# Fitting a nanobody to a DUF5615 protein

The surface this nanobody covers on the DUF5615 domain-containing protein of a Flavobacteriales bacterium has two parts. One is a helix that carries acidic and hydrophobic side chains side by side. The other is a largely hydrophobic strand flanked by charged loops.

Target sequence: MKFLIDENLSDKLAAHLDADHPGTQHVKHLRLAAQPDAQLWELARQDGFVILTQDDDFVELSALHGAPPKVVHLAMGNHTTPEWLGIIRANAPAIASFAADPDARLLVLR

Starting nanobody: QVQLVESGGGVVQPGRSLRLSCAASGSVSSIDIMGWYRQAPGKQRELVASINLISGRTNYADSVKGRFTISRDNSKNTMYLQMNSLKPEDTAVYYCYAIVLIGLFRPGDGGGFYWGQGTQVTVSS

Predicted starting complex, target first:
């Protein structure tokens, strides 16, 4: 699986995650920063991204439209890039199981 | 175990205002996010406005920014959508929704997504 990382998270996080998840992209590097969430949603659906976000808007889009795309929602406070990387790596088995589940649409990490 | 009941819809002339209400009951202390979506005939469902009940953060669709305001009365477990400067393109059925952030959302689980029955808003001269 590959992530599409929302502008509220660092593009350095995307670089680190690309090592574990080839094809991972930050919206800044796709020149989609400041674009509407609906446009990011459609790109993620078309190109097979899992959205990694702190933003409630993608939770709401998941509720309205379902998967694809799948969404991993980070429902915790602000963290540094190393802390986020540690959190994602600590949850790697759950994220992998979620990505492989054909019926799953949203995973909330708290 | 959350029930949502919308009210306040109606027929109004362009430029007028309406206020929609969404009364929540049941396990209301568990709700993390509330909001509104709308669906016009032959159109896809569109997110309109939302509020995170923990942080207080609000979000609006671009088409309604500056005209619509979402708010909550904590004492009554009621969410409101104030709709000012209404336009014919705002004509739709408006649905209240609530989200309880559970860890994993799958179709057969019922989950933490809850929807009201909808209220019609018609903006017509």
């Amino acid at each position: 699986m590959k992530f599409l990382i929302d502008e509220n998270l660092s593009d350095k996080l995307a670089a680190h995650l690309d090592a574990d998840h080839p094809g991972t992209q930050h919206v800044k590097h796709l020149r989609l920063a400041a674009q509407p969430d609906a446009q990011l949603w459609e790109l993620a659906r078309q190109d097979g991204f899992v959205i990694l976000t702190q933003d409630d808007d993608f939770v709401e889009l998941s509720a309205l439209h379902g998967a694809p795309p799948k969404v991993v929602h980070l429902a915790m406070g602000n963290h540094t890039t190393p802390e986020w990387l540690g959190i994602i790596r600590a949850n790697a088995p759950a994220i992998a199981s979620f990505a492989a589940d054909p019926d799953a649409r949203l995973l909330v990490l708290r | 175990q959350v029930q949502l009941v919308e009210s306040g819809g109606g027929v109004v002339q362009p430029g007028r205002s309406l206020r929609l209400s969404c009364a929540a009951s049941g396990s209301v202390s568990s709700i993390d996010i509330m909001g509104w979506y709308r669906q016009a005939p032959g159109k896809q469902r569109e997110l309109v406005a939302s509020i995170n009940l923990i942080s207080g953060r609000t979000n609006y669709a671009d088409s309604v920014k500056g005209r619509f305001t979402i708010s909550r009365d904590n004492s009554k477990n009621t969410m409101y959508l104030q709709m000012n400067s209404l336009k014919p393109e705002d004509t739709a059925v408006y649905y209240c929704y609530a989200i309880v952030l559970i860890g994993l959302f799958r179709p057969g689980d019922g989950g933490g997504f809850y929807w009201g029955q909808g209220t019609q808003v018609t903006v017509s001269s």

All structures and outcomes below are computed, so experiments might tell a different story. Residues are numbered sequentially along each chain, not by an antibody scheme. Each step makes mutations in the template, meaning the best binder so far, and target residues are always marked as such.

## 1. Y97->E/G103->D

Computed binding goes down sharply. In the template, CDR3 residue Y97 rests against target E60, and G103 forms a backbone hydrogen bond with target V108. The variant cannot be placed reliably. Repulsion between neighbouring glutamates is a plausible cause, although either mutation could be responsible.

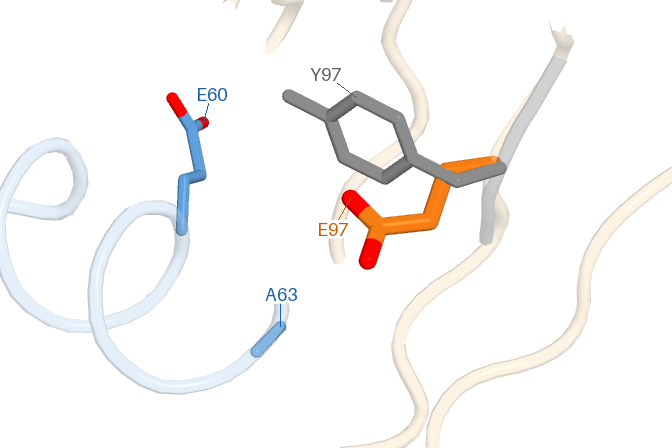
Y97->E is laid onto the template's pose, with the old side chain gray, the new one orange, and target E60 and A63 blue. Each close-up shows one of several predicted models, with close polar atoms joined by dashes; the text follows the consensus of the predictions, so the two can differ.

## 2. S50->A/L101->M

This pair comes out far behind in the prediction, with no dependable binding geometry. Alanine lacks the hydroxyl through which S50, in CDR2, hydrogen bonds to target E60. L101 bonds to target R110 through its backbone, which methionine retains, so the missing hydroxyl is the simpler explanation, though unproven.

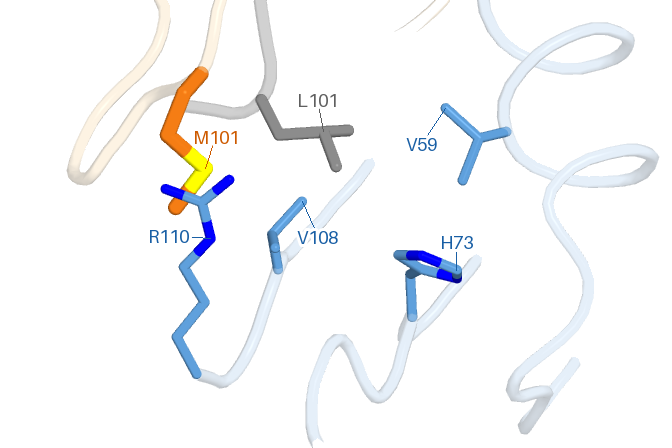
L101->M is overlaid on the template's pose beside target V59, H73, V108 and R110.

## 3. N59->K/I99->Y

The modelled interface deteriorates severely. N59 had hydrogen bonded to target D57, while I99 lay against target V59 and E60. The new contacts are uncertain, but lysine should suit an acidic neighbour, so suspicion falls on the bulkier tyrosine crowding the helix.

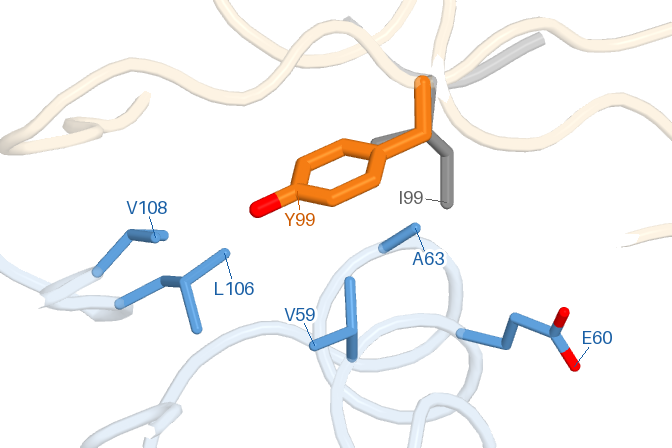
I99->Y is shown with target V59, E60, A63, L106 and V108.

## 4. I33->R/P107->K

Predicted affinity decreases greatly. The template sets I33 against target D56 and E60, and P107 against target D103. Positive charges look suitable for these partners, yet no trustworthy arrangement emerges. Arginine may fit poorly in the space that the compact isoleucine fills.

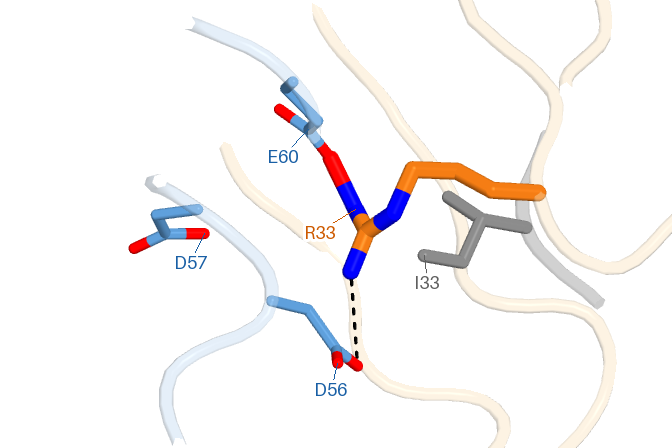
I33->R appears beside target D56, D57 and E60.

## 5. N59->R/G103->P

The modelled interface improves, and this variant becomes the template. Where N59 offered a hydrogen bond to target D57, arginine forms salt bridges with target D57 and E60 and leans on target D56. P103 keeps the backbone bond to target V108, and binder L101 gains contact with target H73. Charge pairing and a stiffer CDR3 may both contribute.

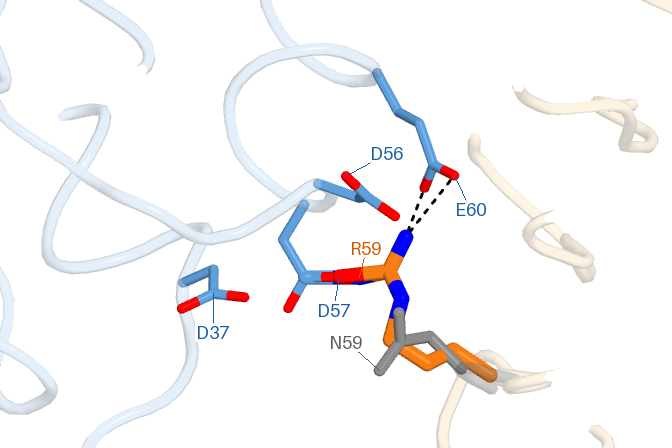
N59->R is drawn with target D37, D56, D57 and E60.

## 6. R59->N/F105->I

Together these mutations are predicted to be very harmful. Restoring asparagine trades the salt bridges for a hydrogen bond to target D57. I105 preserves the backbone bonds to target R105 and L106 and still touches the latter, but loses phenylalanine's contact with target V108. Both parts of the site give something up, so the cost cannot be assigned to either alone.

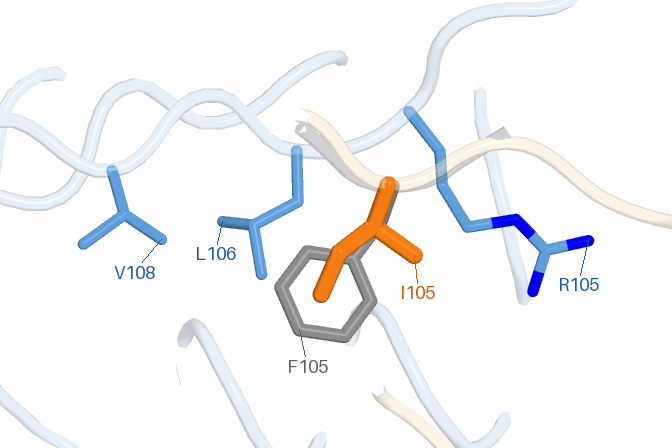
F105->I is shown alongside target R105, L106 and V108.

## 7. I33->F/L104->T

Computed binding goes down. F33 still meets target D56 but no longer target E60. L104 had nestled against target F98, whereas the smaller, more polar threonine only grazes that region. Binder Y97 and L101 also lose contacts, and gains at binder R57 and I99 apparently fail to compensate.

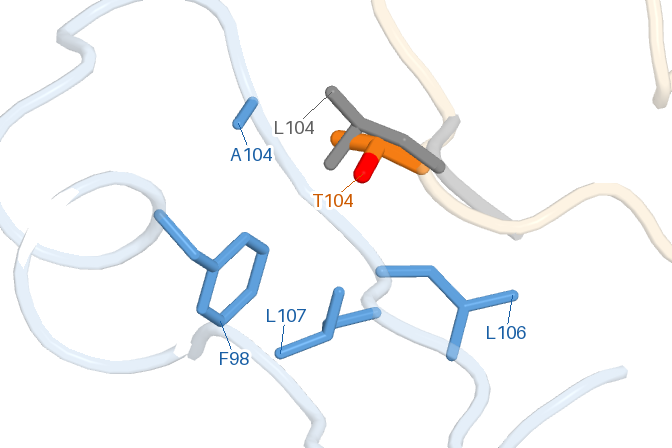
L104->T is seen among target F98, A104, L106 and L107.

## 8. R106->Y

Predicted affinity is essentially unchanged, and the template stays. Arginine's salt bridges to target D101 and D103 give way to a hydrogen bond with target D101, with tyrosine lying against both acids and target A104. This packing may substitute for charge, although contacts also shift elsewhere.

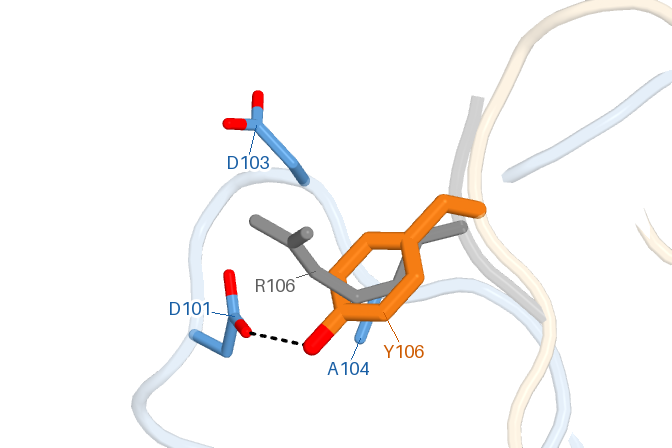
R106->Y is pictured with target D101, D103 and A104.

## 9. N52->K

The mutation is predicted to be harmless but no help, and is not kept. Lysine replaces a hydrogen bond to target D56 with salt bridges to target D56, D57 and E60. Meanwhile, binder R59 loses its bridge to target E60, and binder L101 loses some packing. The two positive side chains may be competing for the same acids.

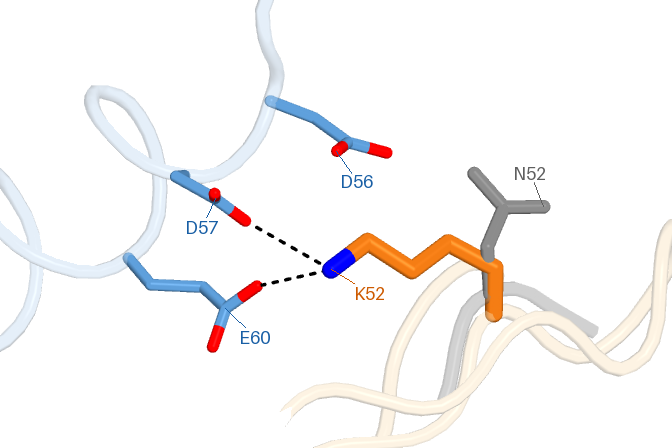
N52->K is displayed next to target D56, D57 and E60.

## 10. L101->Q

Computed binding goes down steeply with this single mutation. In the template, L101 sits against target V59, H73 and V108, a mostly nonpolar patch. The variant has no reliable placement, probably because burying a polar amide there costs hydrogen bonds to water that the target cannot replace.

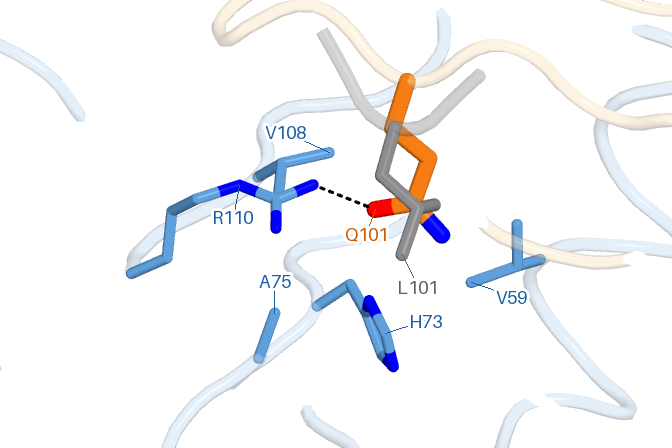
L101->Q is shown amid target V59, H73, A75, V108 and R110.

## 11. S50->H/L104->W

The variant comes out far behind in the prediction, and how it would dock is unclear. Both side chains grow considerably. Histidine may not fit where serine bonds to target E60, and tryptophan may overfill the space beside target F98.

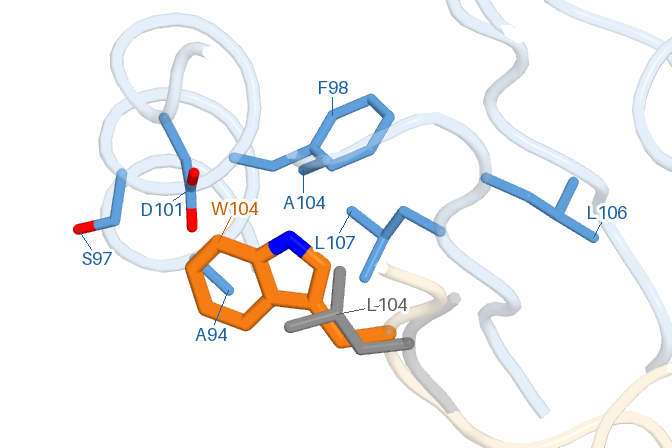
L104->W appears with nearby target residues, including F98, A104, L106 and L107.

## 12. D32->E

Predicted affinity increases, and E32 joins the template. This CDR1 position forms a salt bridge with target R110 both before and after, so the contacts alone do not explain the gain. Glutamate's extra methylene may let the charges meet with less strain.

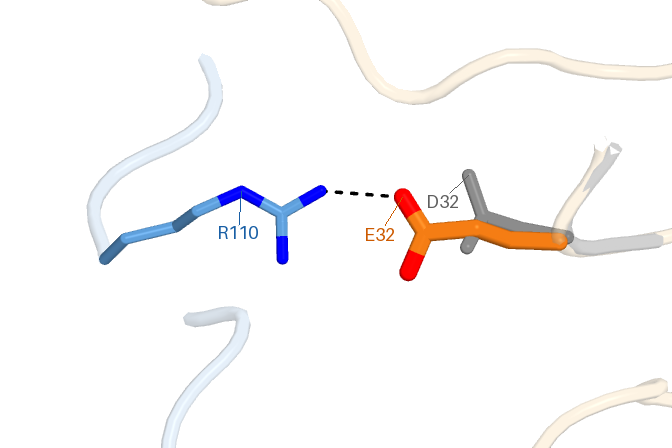
D32->E is drawn beside target R110.

## 13. R59->K/F113->W

Here the modelled interface deteriorates. K59 maintains the salt bridge to target D57 and adds one to target D55. W113 retains contact with target S62, A63 and L106 but loses target R105. The larger ring may sit less well, or lysine may be a poor stand-in for arginine's broad, flat charged group.

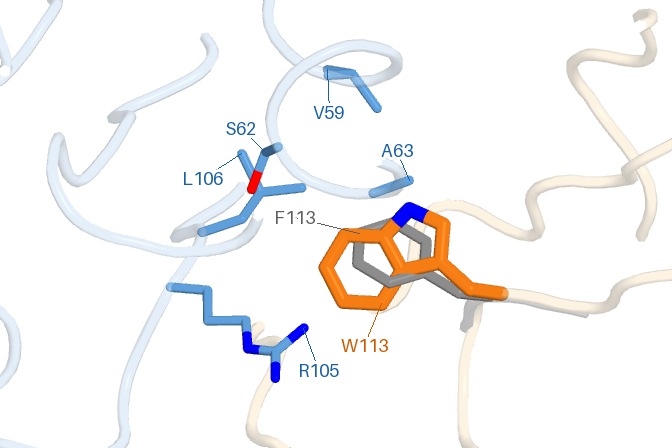
F113->W is shown with target V59, S62, A63, R105 and L106.

## 14. I102->L/P107->K

This pair comes out ahead in the prediction, and both mutations are carried forward. Position 102 only brushes target V108 either way. K107 stays against target D103 and adds a backbone hydrogen bond to it, plausibly using the amide hydrogen that proline lacks. That bond may explain the gain, though neither mutation is tested alone. The result also suggests that I33->R was the problem in step 4.

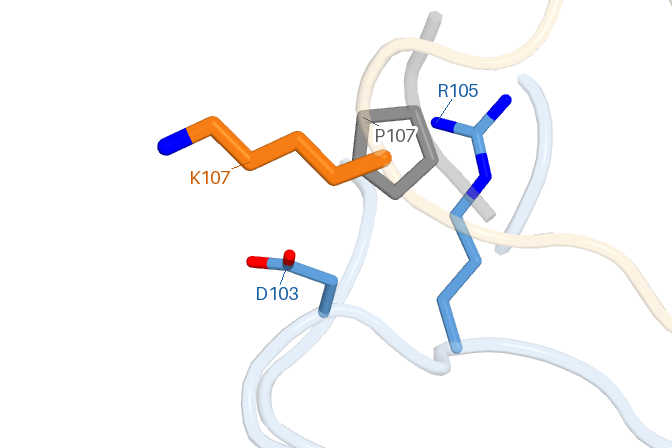
P107->K is pictured near target D103 and R105.

## 15. K107->E

Computed binding holds about level, so K107 remains. Glutamate keeps the backbone bond to target D103, forms a salt bridge with target R105 and hydrogen bonds to the backbone of target A67. Tolerance of a charge reversal suggests that the backbone matters more here than the side chain's charge.

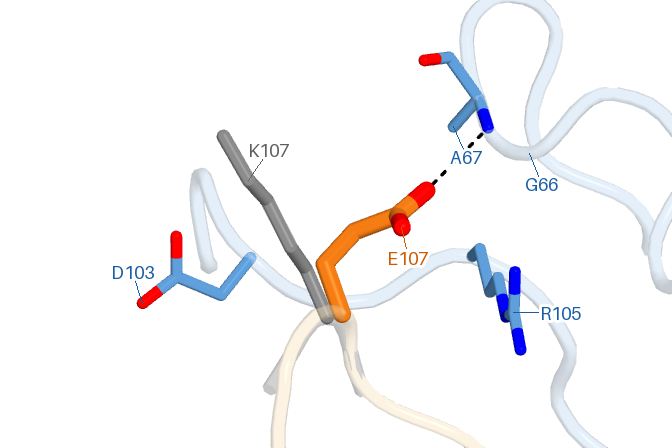
K107->E is seen with target G66, A67, D103 and R105.

## 16. L102->M/R106->K

Predicted affinity decreases. Position 102 remains at the fringe of target V108. K106 keeps the salt bridge to target D101 but loses the one to target D103, along with contact with target A104. Lysine probably covers this loop less well than arginine or tyrosine, though methionine may share the blame.

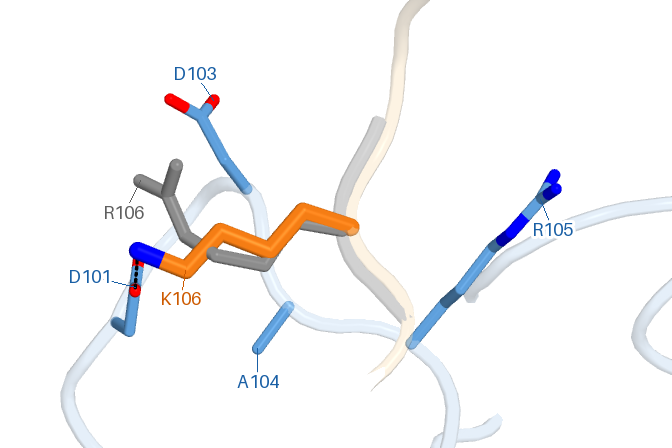
R106->K is displayed beside target D101, D103, A104 and R105.

## 17. Y97->R/R106->G

The combination is predicted to be strongly harmful, and the template stands. R97 gains a salt bridge to target E60, but G106 gives up all side-chain contacts with the acidic loop and makes only a backbone bond to target R105. Binder framework residue L47 also loses its hold on target L61 and L64. These losses, perhaps with added flexibility from glycine, seem to outweigh the new charge pair.

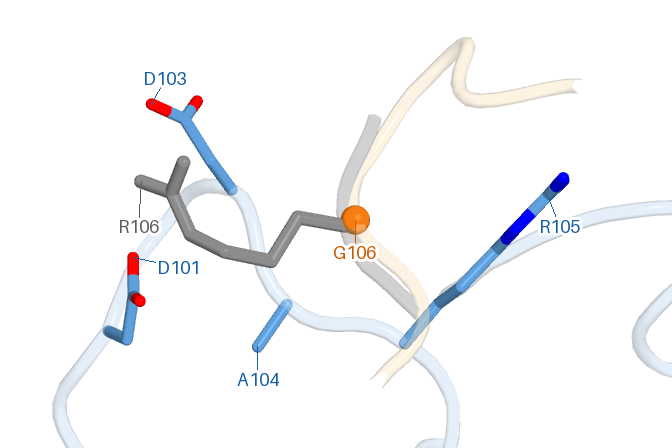
R106->G is shown with target D101, D103, A104 and R105.

## What this target wants from a binder

The best design is the template from step 14, which comes out far ahead of the starting nanobody in the prediction. It carries D32->E/N59->R/I102->L/G103->P/P107->K.

Final sequence: QVQLVESGGGVVQPGRSLRLSCAASGSVSSIEIMGWYRQAPGKQRELVASINLISGRTRYADSVKGRFTISRDNSKNTMYLQMNSLKPEDTAVYYCYAIVLLPLFRKGDGGGFYWGQGTQVTVSS

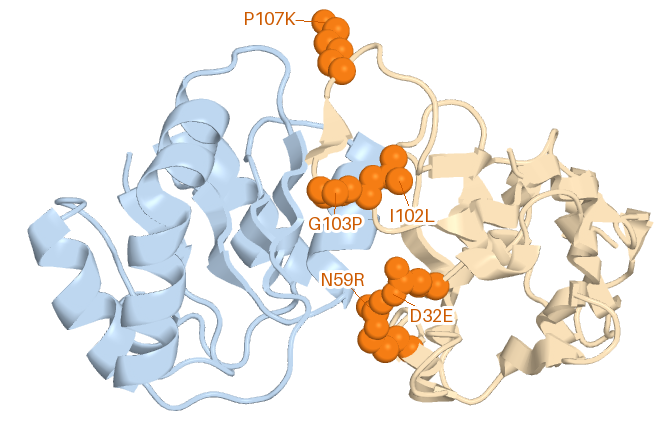
The final complex is shown with the target pale blue, the binder pale orange and the side chains that differ from the start as orange spheres.

At the target's acidic helix, the predictions favor designs with arginine at binder position 59, a small hydrogen-bonding residue at 50, isoleucines at 33 and 99, and tyrosine at 97. Binder Y37, L47, F113 and W115 cover the helix's nonpolar side chains.

Along the target's strand, they favor backbone pairing through binder positions 103 and 105, supported by hydrophobic L101, L104 and F105. At the flanking loops, they favor glutamate at binder position 32 for target R110, arginine or tyrosine at binder position 106, and a residue at 107 whose backbone can bond to target D103.

The clearest thing to avoid is a polar replacement such as glutamine at binder position 101. Paired mutations also caution against extra bulk at 33, 50, 99, 104 and 113, and against trimming 104, 105 or 106. Additional salt bridges do not by themselves raise predicted affinity, particularly when existing packing is lost along the way.